# A Nanobody Against the Helical Face of Holo-[acyl-carrier-protein] Synthase

The surface this nanobody covers on bacterial holo-[acyl-carrier-protein] synthase is mostly helical. A polar group of aspartate, arginine and histidine side chains lies beside an exposed proline and a hydrophobic patch.

Target sequence: MILGIGTDMTEIDRIRDSIARFGDRFLHRIFTPGEIAYCLRKRASEESFAARFAAKEAAAKALGTGISRGISWQEIEVRRQPGERPTIHFTGRAAERAVAMGIAAAHLSLTHTRGMALATVIVEGPGC

Starting nanobody sequence: QLQLVESGGGLVQPGGSLRLSCEASGFLVSDVGIYWYRQAPGKQRELVAFINEGGNIWYADSVKGRFTISRDNAKNTVYLQMNSLRPEDTAIYYCAKILITPAGLGQYWGKGTPVTVSS

Predicted complex (target, then binder):
């Protein structure tokens, strides 16, 4: 049973502009250290950051809360193993919300095209 | 001008301890995030510990409870105290910071300090 869905798009230039304005403090407020380490290994690191920004927003929408209402950026983490699909992990208040909703699985899809990153998150309960 | 110099690595038996130092030049460690990575032979570099400009700390699960990161602003140095060392901790340890340029994002790396844990 689908319990929530969220979609978000992020301009890659928004990430570049935020870094130029605020330095690495912007990255430290939004992304986990693991996400930062992953993205910096990539040739187009700003695309990877934008995708994760969109993924965190999409996940917060799927929880029905948004980031600005009790769910912090650091509580939603995108993880990816080499050769694997990206995954969403909740901690803290985001995890408490997921438990309260009865979420058994979360699914993430990411794509980029020319200047934009798109993320879709579906959260589902047990069974069919 | 901008430098990160790691030191304190060496050979140690399993269960032993080492303290790594990352001394910075050309910037203040209190103004940036400092990352400790390690790279074992044939493996990708992995992040093991992080301290941000505000003093917030993160550890990889593989080292939680065994490693402690700290910062001494007067010496412009970040430390990694490594306790209860295991053979799988054998690696070259690097400190790094984010490098922001008009060309893009990267990381500035130290030279690395080798750590060998063997019986």
């Amino acid at each position: 049973m689908i319990l929530g869905i969220g979609t978000d798009m992020t301009e890659i230039d928004r990430i570049r502009d935020s870094i130029a304005r605020f330095g690495d403090r912007f990255l430290h407020r939004i992304f986990t250290p693991g996400e930062i380490a992953y993205c910096l290994r990539k040739r187009a690191s700003e695309e990877s950051f934008a995708a994760r920004f969109a993924a965190k927003e999409a996940a917060a929408k799927a929880l029905g809360t948004g980031i600005s209402r009790g769910i912090s950026w650091q509580e939603i983490e995108v993880r990816r193993q080499p050769g694997e699909r990206p995954t969403i992990h909740f901690t803290g208040r985001a995890a408490e919300r997921a438990v309260a909703m009865g979420i058994a699985a979360a699914h993430l899809s990411l794509t980029h095209t020319r200047g934009m990153a798109l993320a879709t998150v579906i959260v589902e309960g047990p069974g069919c | 001008q901008l430098q990160l110099v790691e030191s304190g690595g060496g050979l140690v038996q399993p269960g032993g301890s080492l303290r790594l130092s990352c001394e910075a030049s050309g910037f203040l460690v209190s103004d940036v995030g400092i990352y400790w990575y390690r790279q074992a032979p044939g493996k990708q570099r992995e992040l093991v510990a992080f301290i941000n400009e505000g003093g917030n700390i993160w550890y990889a699960d593989s080292v939680k409870g065994r490693f402690t990161i700290s910062r001494d602003n007067a010496k412009n140095t970040v430390y990694l105290q490594m306790n209860s060392l295991r053979p799988e901790d054998t690696a070259i340890y690097y400190c790094a910071k984010i490098l922001i340029t008009p060309a893009g994002l990267g990381q500035y790396w130290g030279k690395g300090t080798p750590v060998t844990v063997s019986s």

At the outset, the binder's first two complementarity-determining loops, CDR1 and CDR2, gather around target His28, while CDR3 covers target Ile19, Leu40 and Phe49. Each variant is built from and compared with the template, meaning the best design so far. All structures and outcomes are computed, and none is confirmed by experiment.

## The center of the interface

The first variant changes binder Tyr35 to Phe and Ile98 to Leu. In terms of predicted binding, it is a large step backward. In the template, Tyr35 hydrogen-bonds to target His28 and rests on target Ile36, while Ile98 meets target Leu40. Phe lacks the hydroxyl for that bond, and Leu branches differently from Ile. Either could matter, but the variant has no reliable placement from which to judge.

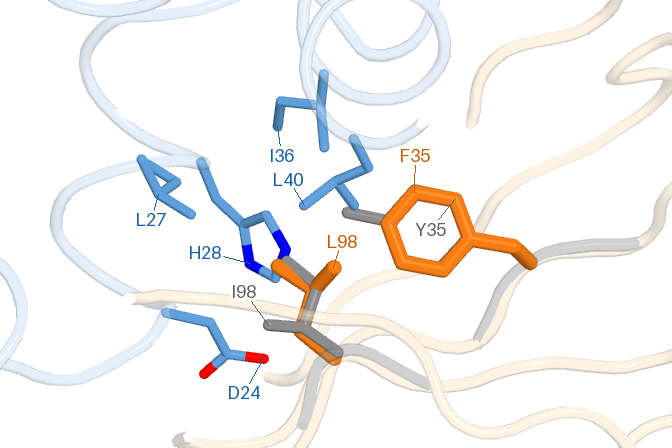
Binder Tyr35 to Phe and Ile98 to Leu are overlaid on the template's pose, with old side chains gray, new ones orange, and target residues, including His28, Ile36 and Leu40, blue. The close-ups each come from a single predicted structure, whose polar contacts are dashed; some don't hold up in repeat predictions, and the text doesn't count them.

Following binder Ile98 to Trp and Leu105 to Gln, the modelled complex shows severely impaired binding. Leu105 ordinarily lies among target Ile19, Leu40 and Phe49. A polar amide may suit that patch poorly, and an indole may be too bulky at position 98, although the binding mode is too uncertain to show either effect. The starting design remains the template.

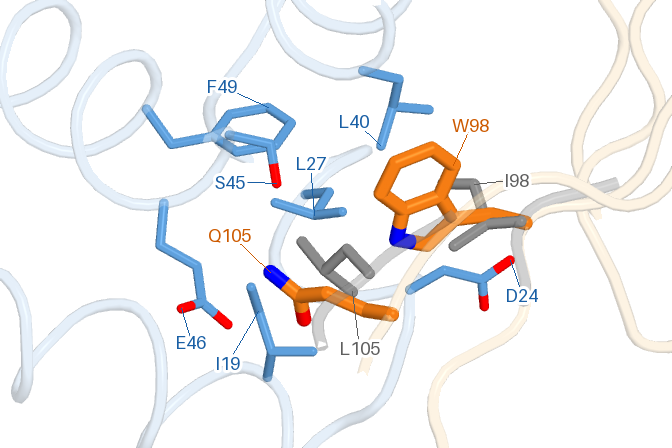
Binder Ile98 to Trp and Leu105 to Gln are overlaid on the template's pose near target Ile19, Leu40 and Phe49.

## CDR2 and the end of CDR3

Per the model, changing binder Asn56 to Arg and Gln107 to Trp probably enhances recognition of the target. Asn56 has no consistent partner, whereas the longer Arg hydrogen-bonds to the backbone of target His28 and lies against target Gln74. Trp107 keeps the contact with target Leu40 and adds target Ile36, as a broad nonpolar ring can. Either gain may outweigh the lost contact between binder Tyr37 and target Ala37. This variant becomes the template.

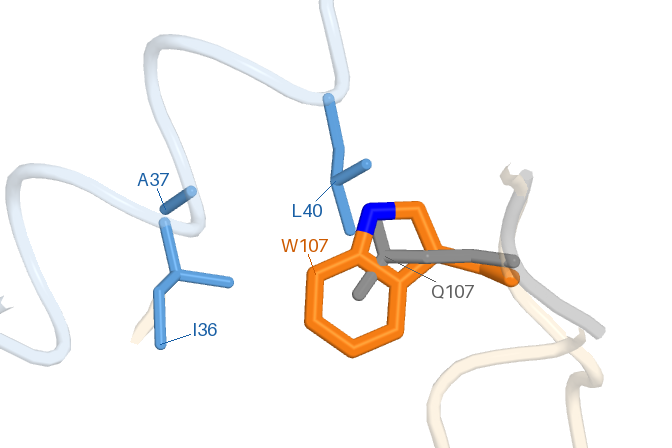
Binder Gln107 to Trp is shown beside target Ile36, Ala37 and Leu40.

Changing binder Glu53 to His and Arg56 to Pro is, in predicted binding, an improvement over the template. Glu53 touches target Arg25 and hydrogen-bonds to target His28, but sits near the negative charge of target Asp24. His53 avoids that repulsion and hydrogen-bonds to Arg25. Pro56 gives up the arginine's contacts, while binder Tyr35 settles against target His28 and Pro33. The gain cannot be assigned to either replacement, and both pass into the template.

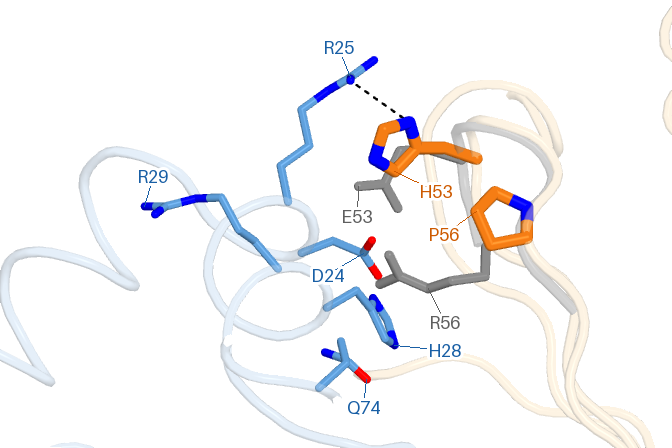
Binder Glu53 to His and Arg56 to Pro appear with target Asp24, Arg25, His28 and Gln74.

## The hydrophobic patch and CDR1

After binder Pro102 to Arg and Leu105 to Ile, the complex shows essentially unchanged computed binding. Position 102 does not engage the target with either side chain. Ile105 retains leucine's three hydrophobic partners and also touches target Glu46, while binder Ile98 loses target Leu40. One aliphatic residue apparently stands in for the other, and the template is kept.

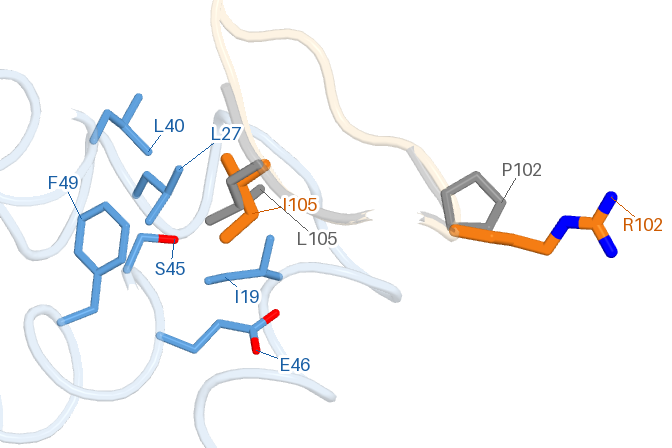
Binder Pro102 to Arg and Leu105 to Ile are drawn with target Ile19, Leu40, Glu46 and Phe49.

According to the model, binder Gly33 to Lys with Ile98 to Ser probably impairs recognition severely. In the template, the Gly33 backbone hydrogen-bonds to target Asp24, and Ile98 nestles among target Leu27, His28, Ile36 and Leu40. No dependable arrangement emerges for the variant. Lysine may crowd a close approach, and serine may leave a hydrophobic space unfilled.

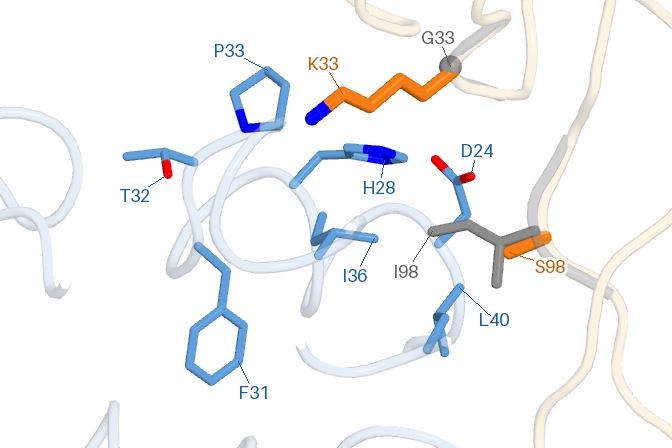
Binder Gly33 to Lys and Ile98 to Ser are superimposed on the template's pose near target Asp24, His28, Ile36 and Leu40.

For predicted binding, binder Val29 to Ile with Leu105 to Ile is neither a gain nor a loss. Position 29 has no lasting target contact before or after. Ile105 meets target Ile19, Leu40 and Glu46, though here it misses Phe49, and binder Ile98 again loses target Leu40. Neither replacement is retained.

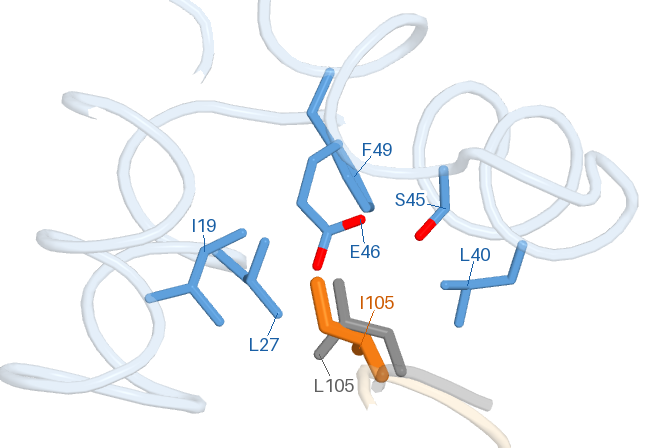
Binder Leu105 to Ile is shown with target Ile19, Leu40, Glu46 and Phe49.

Following binder Tyr35 to Arg and Ile98 to Leu, the complex is predicted to bind far more weakly. The Tyr35 ring lies against target His28 and Pro33, a fit that flexible, charged arginine may not reproduce. The new contacts cannot be established, however, and since both variants at position 35 also carry Leu98, the leucine could equally be responsible.

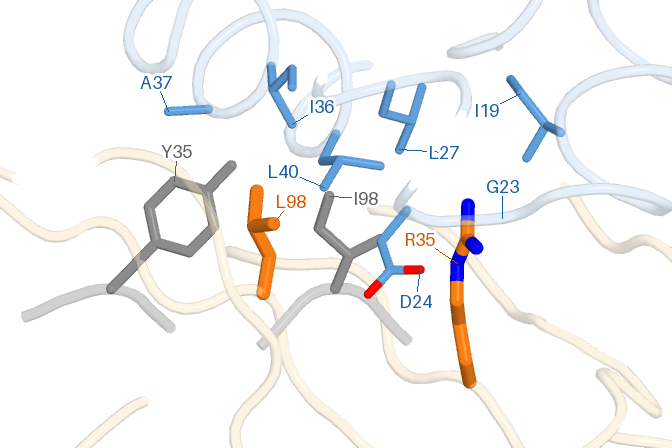
Binder Tyr35 to Arg and Ile98 to Leu appear with target Asp24, Leu27, Ile36 and Leu40.

## Around target Arg25 and His28

Per the model, binder His53 to Glu with Leu105 to Ile probably leaves recognition intact. Glu53 forms a salt bridge with target Arg25 and a hydrogen bond to target His28, while Ile105 covers the hydrophobic patch. Binder Val32 and Gly33 lose their hold on target Asp24, perhaps offsetting the new bonds. Histidine therefore has no clear advantage over glutamate here, and the template stays as it is.

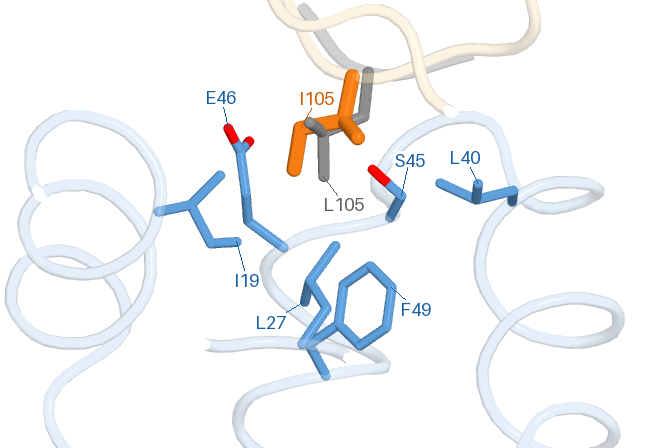
Binder Leu105 to Ile is drawn among target Ile19, Leu27, Leu40 and Phe49.

Binder His53 to Pro with Leu105 to Ile is a step backward in computed binding. Proline forfeits the contacts with target Arg25, and binder Ile98 withdraws from target His28 and Leu40. Because Ile105 still covers its patch and is tolerated in three other variants, proline is the likelier cause, perhaps through the lost contacts or a constrained backbone.

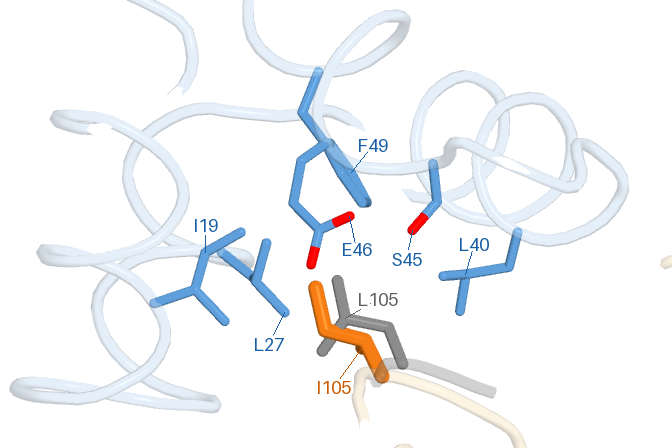
Binder Leu105 to Ile appears near target Ile19, Leu40, Glu46 and Phe49.

With binder Gly33 to Tyr and Phe50 to Tyr, the modelled complex shows greatly impaired binding. Tyr33 keeps the backbone bond and adds packing against target Asp24, Arg25 and His28, while Tyr50 preserves the contacts with target His28 and Pro33. Yet binder Tyr35 and Leu47 both lose target Pro33, and binder Val32 loses target Asp24. Added bulk may displace these neighbors, though the contacts do not fully explain so large a loss.

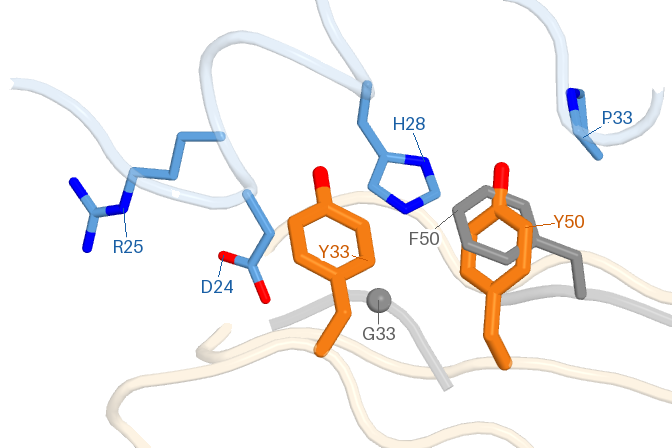
Binder Gly33 to Tyr and Phe50 to Tyr are shown with target Asp24, Arg25, His28 and Pro33.

In the model, binder Gly54 to Asp with Pro56 to Arg probably enhances recognition. Arg56 regains its bond to the target His28 backbone and both touches and hydrogen-bonds to target Gln74, although binder His53 loses its hydrogen bond to target Arg25. Position 54 has no regular partner in either form. Arginine supplies the visible gains, but an indirect contribution from aspartate remains possible. Both replacements enter the template.

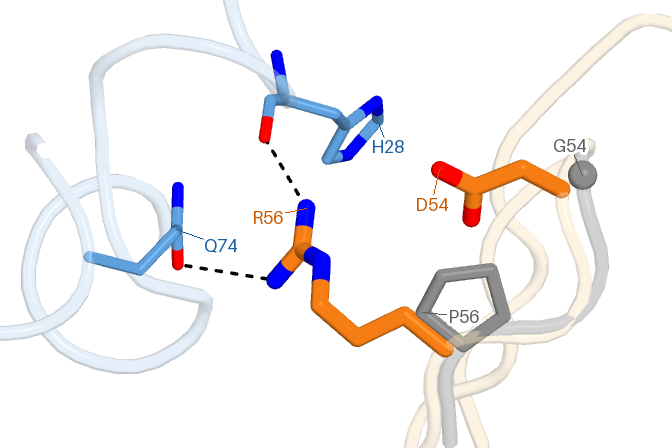
Binder Gly54 to Asp and Pro56 to Arg are drawn with target His28 and Gln74.

In terms of predicted binding, binder Asn52 to Thr with His53 to Asp falls behind the template. Thr52 still touches target His28. Asp53 leaves target Arg25, hydrogen-bonding to His28 and forming a salt bridge with target Arg29. The binder shifts, and its Tyr35 and Leu47 lose target Pro33. The new polar bonds seem not to compensate for the altered seating.

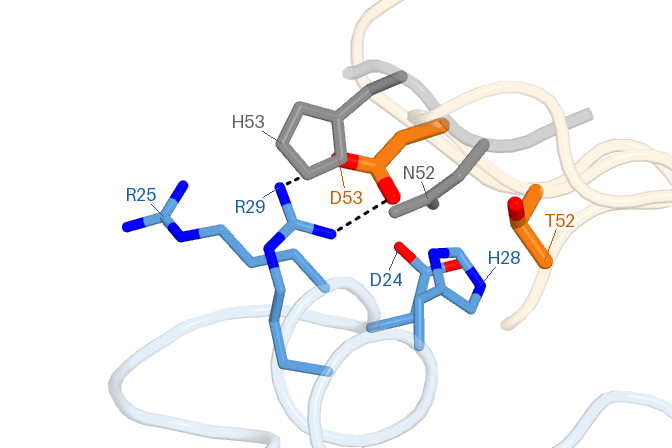
Binder Asn52 to Thr and His53 to Asp appear beside target Asp24, Arg25, His28 and Arg29.

## Along target Pro33 to Leu40

Following binder Trp58 to Met and Gly106 to Asp, the complex shows impaired predicted binding. Met58 still meets target Pro33 but offers no aromatic face for the proline ring. Asp106, like glycine, only grazes target Leu40, yet brings a charge near it, and binder Ile98 loses that leucine. Either replacement could account for the decline.

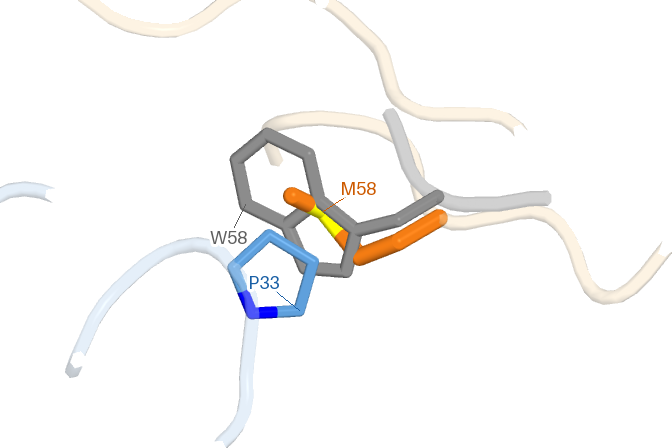
Binder Trp58 to Met is shown beside target Pro33.

Per the model, binder Gly33 to Lys with Trp107 to Ser probably weakens recognition sharply. Serine is unlikely to cover target Ile36 and Leu40 as tryptophan does, and lysine may obstruct the approach to target Asp24. The variant cannot be placed reliably, so both explanations remain inferences.

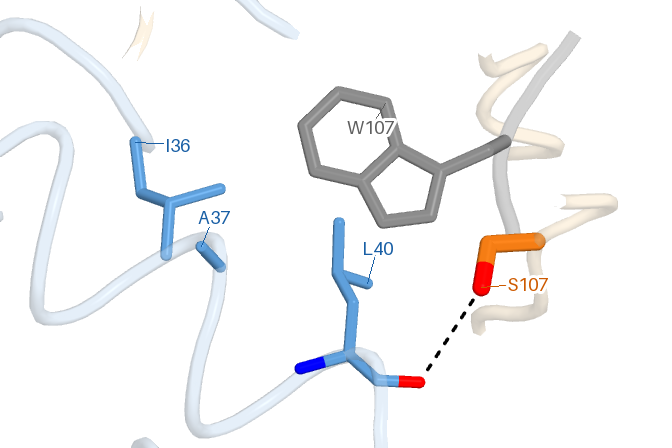
Binder Trp107 to Ser is drawn with target Ile36, Ala37 and Leu40.

## The interface as a whole

The best design is the last template, which is predicted to bind far better than the starting nanobody. Its net replacements are Glu53 to His, Gly54 to Asp, Asn56 to Arg and Gln107 to Trp.

Final nanobody sequence: QLQLVESGGGLVQPGGSLRLSCEASGFLVSDVGIYWYRQAPGKQRELVAFINHDGRIWYADSVKGRFTISRDNAKNTVYLQMNSLRPEDTAIYYCAKILITPAGLGWYWGKGTPVTVSS

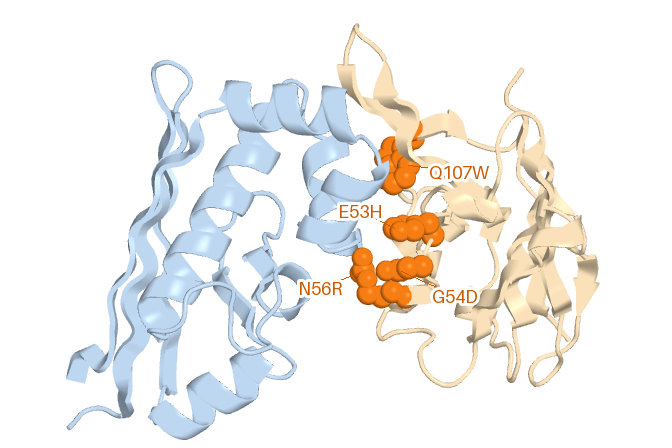
The final complex shows the target in pale blue and the binder in pale orange, with side chains that differ from the start as orange spheres.

Because the replacements come in pairs, preferences at single positions are inferred. The predictions favor a binder that surrounds target His28 and Pro33 with aromatic rings, supplied by Tyr35, Phe50 and Trp58, and keeps Gly33 where its backbone approaches target Asp24. Over the hydrophobic patch they favor binder Ile98, Leu or Ile at 105, and Trp107, alongside the unvaried Ile100. At the polar edge they favor His or Glu at binder position 53, facing target Arg25, and binder Arg56, accompanied by Asp54, reaching target His28 and Gln74.

The predictions disfavor designs that enlarge binder position 33, alter the Tyr35 and Ile98 pair, place Pro or Asp at 53, or trade hydrophobic contacts for small or polar side chains. Extra contacts are not expected to help when they unseat the packing around target His28 and Pro33.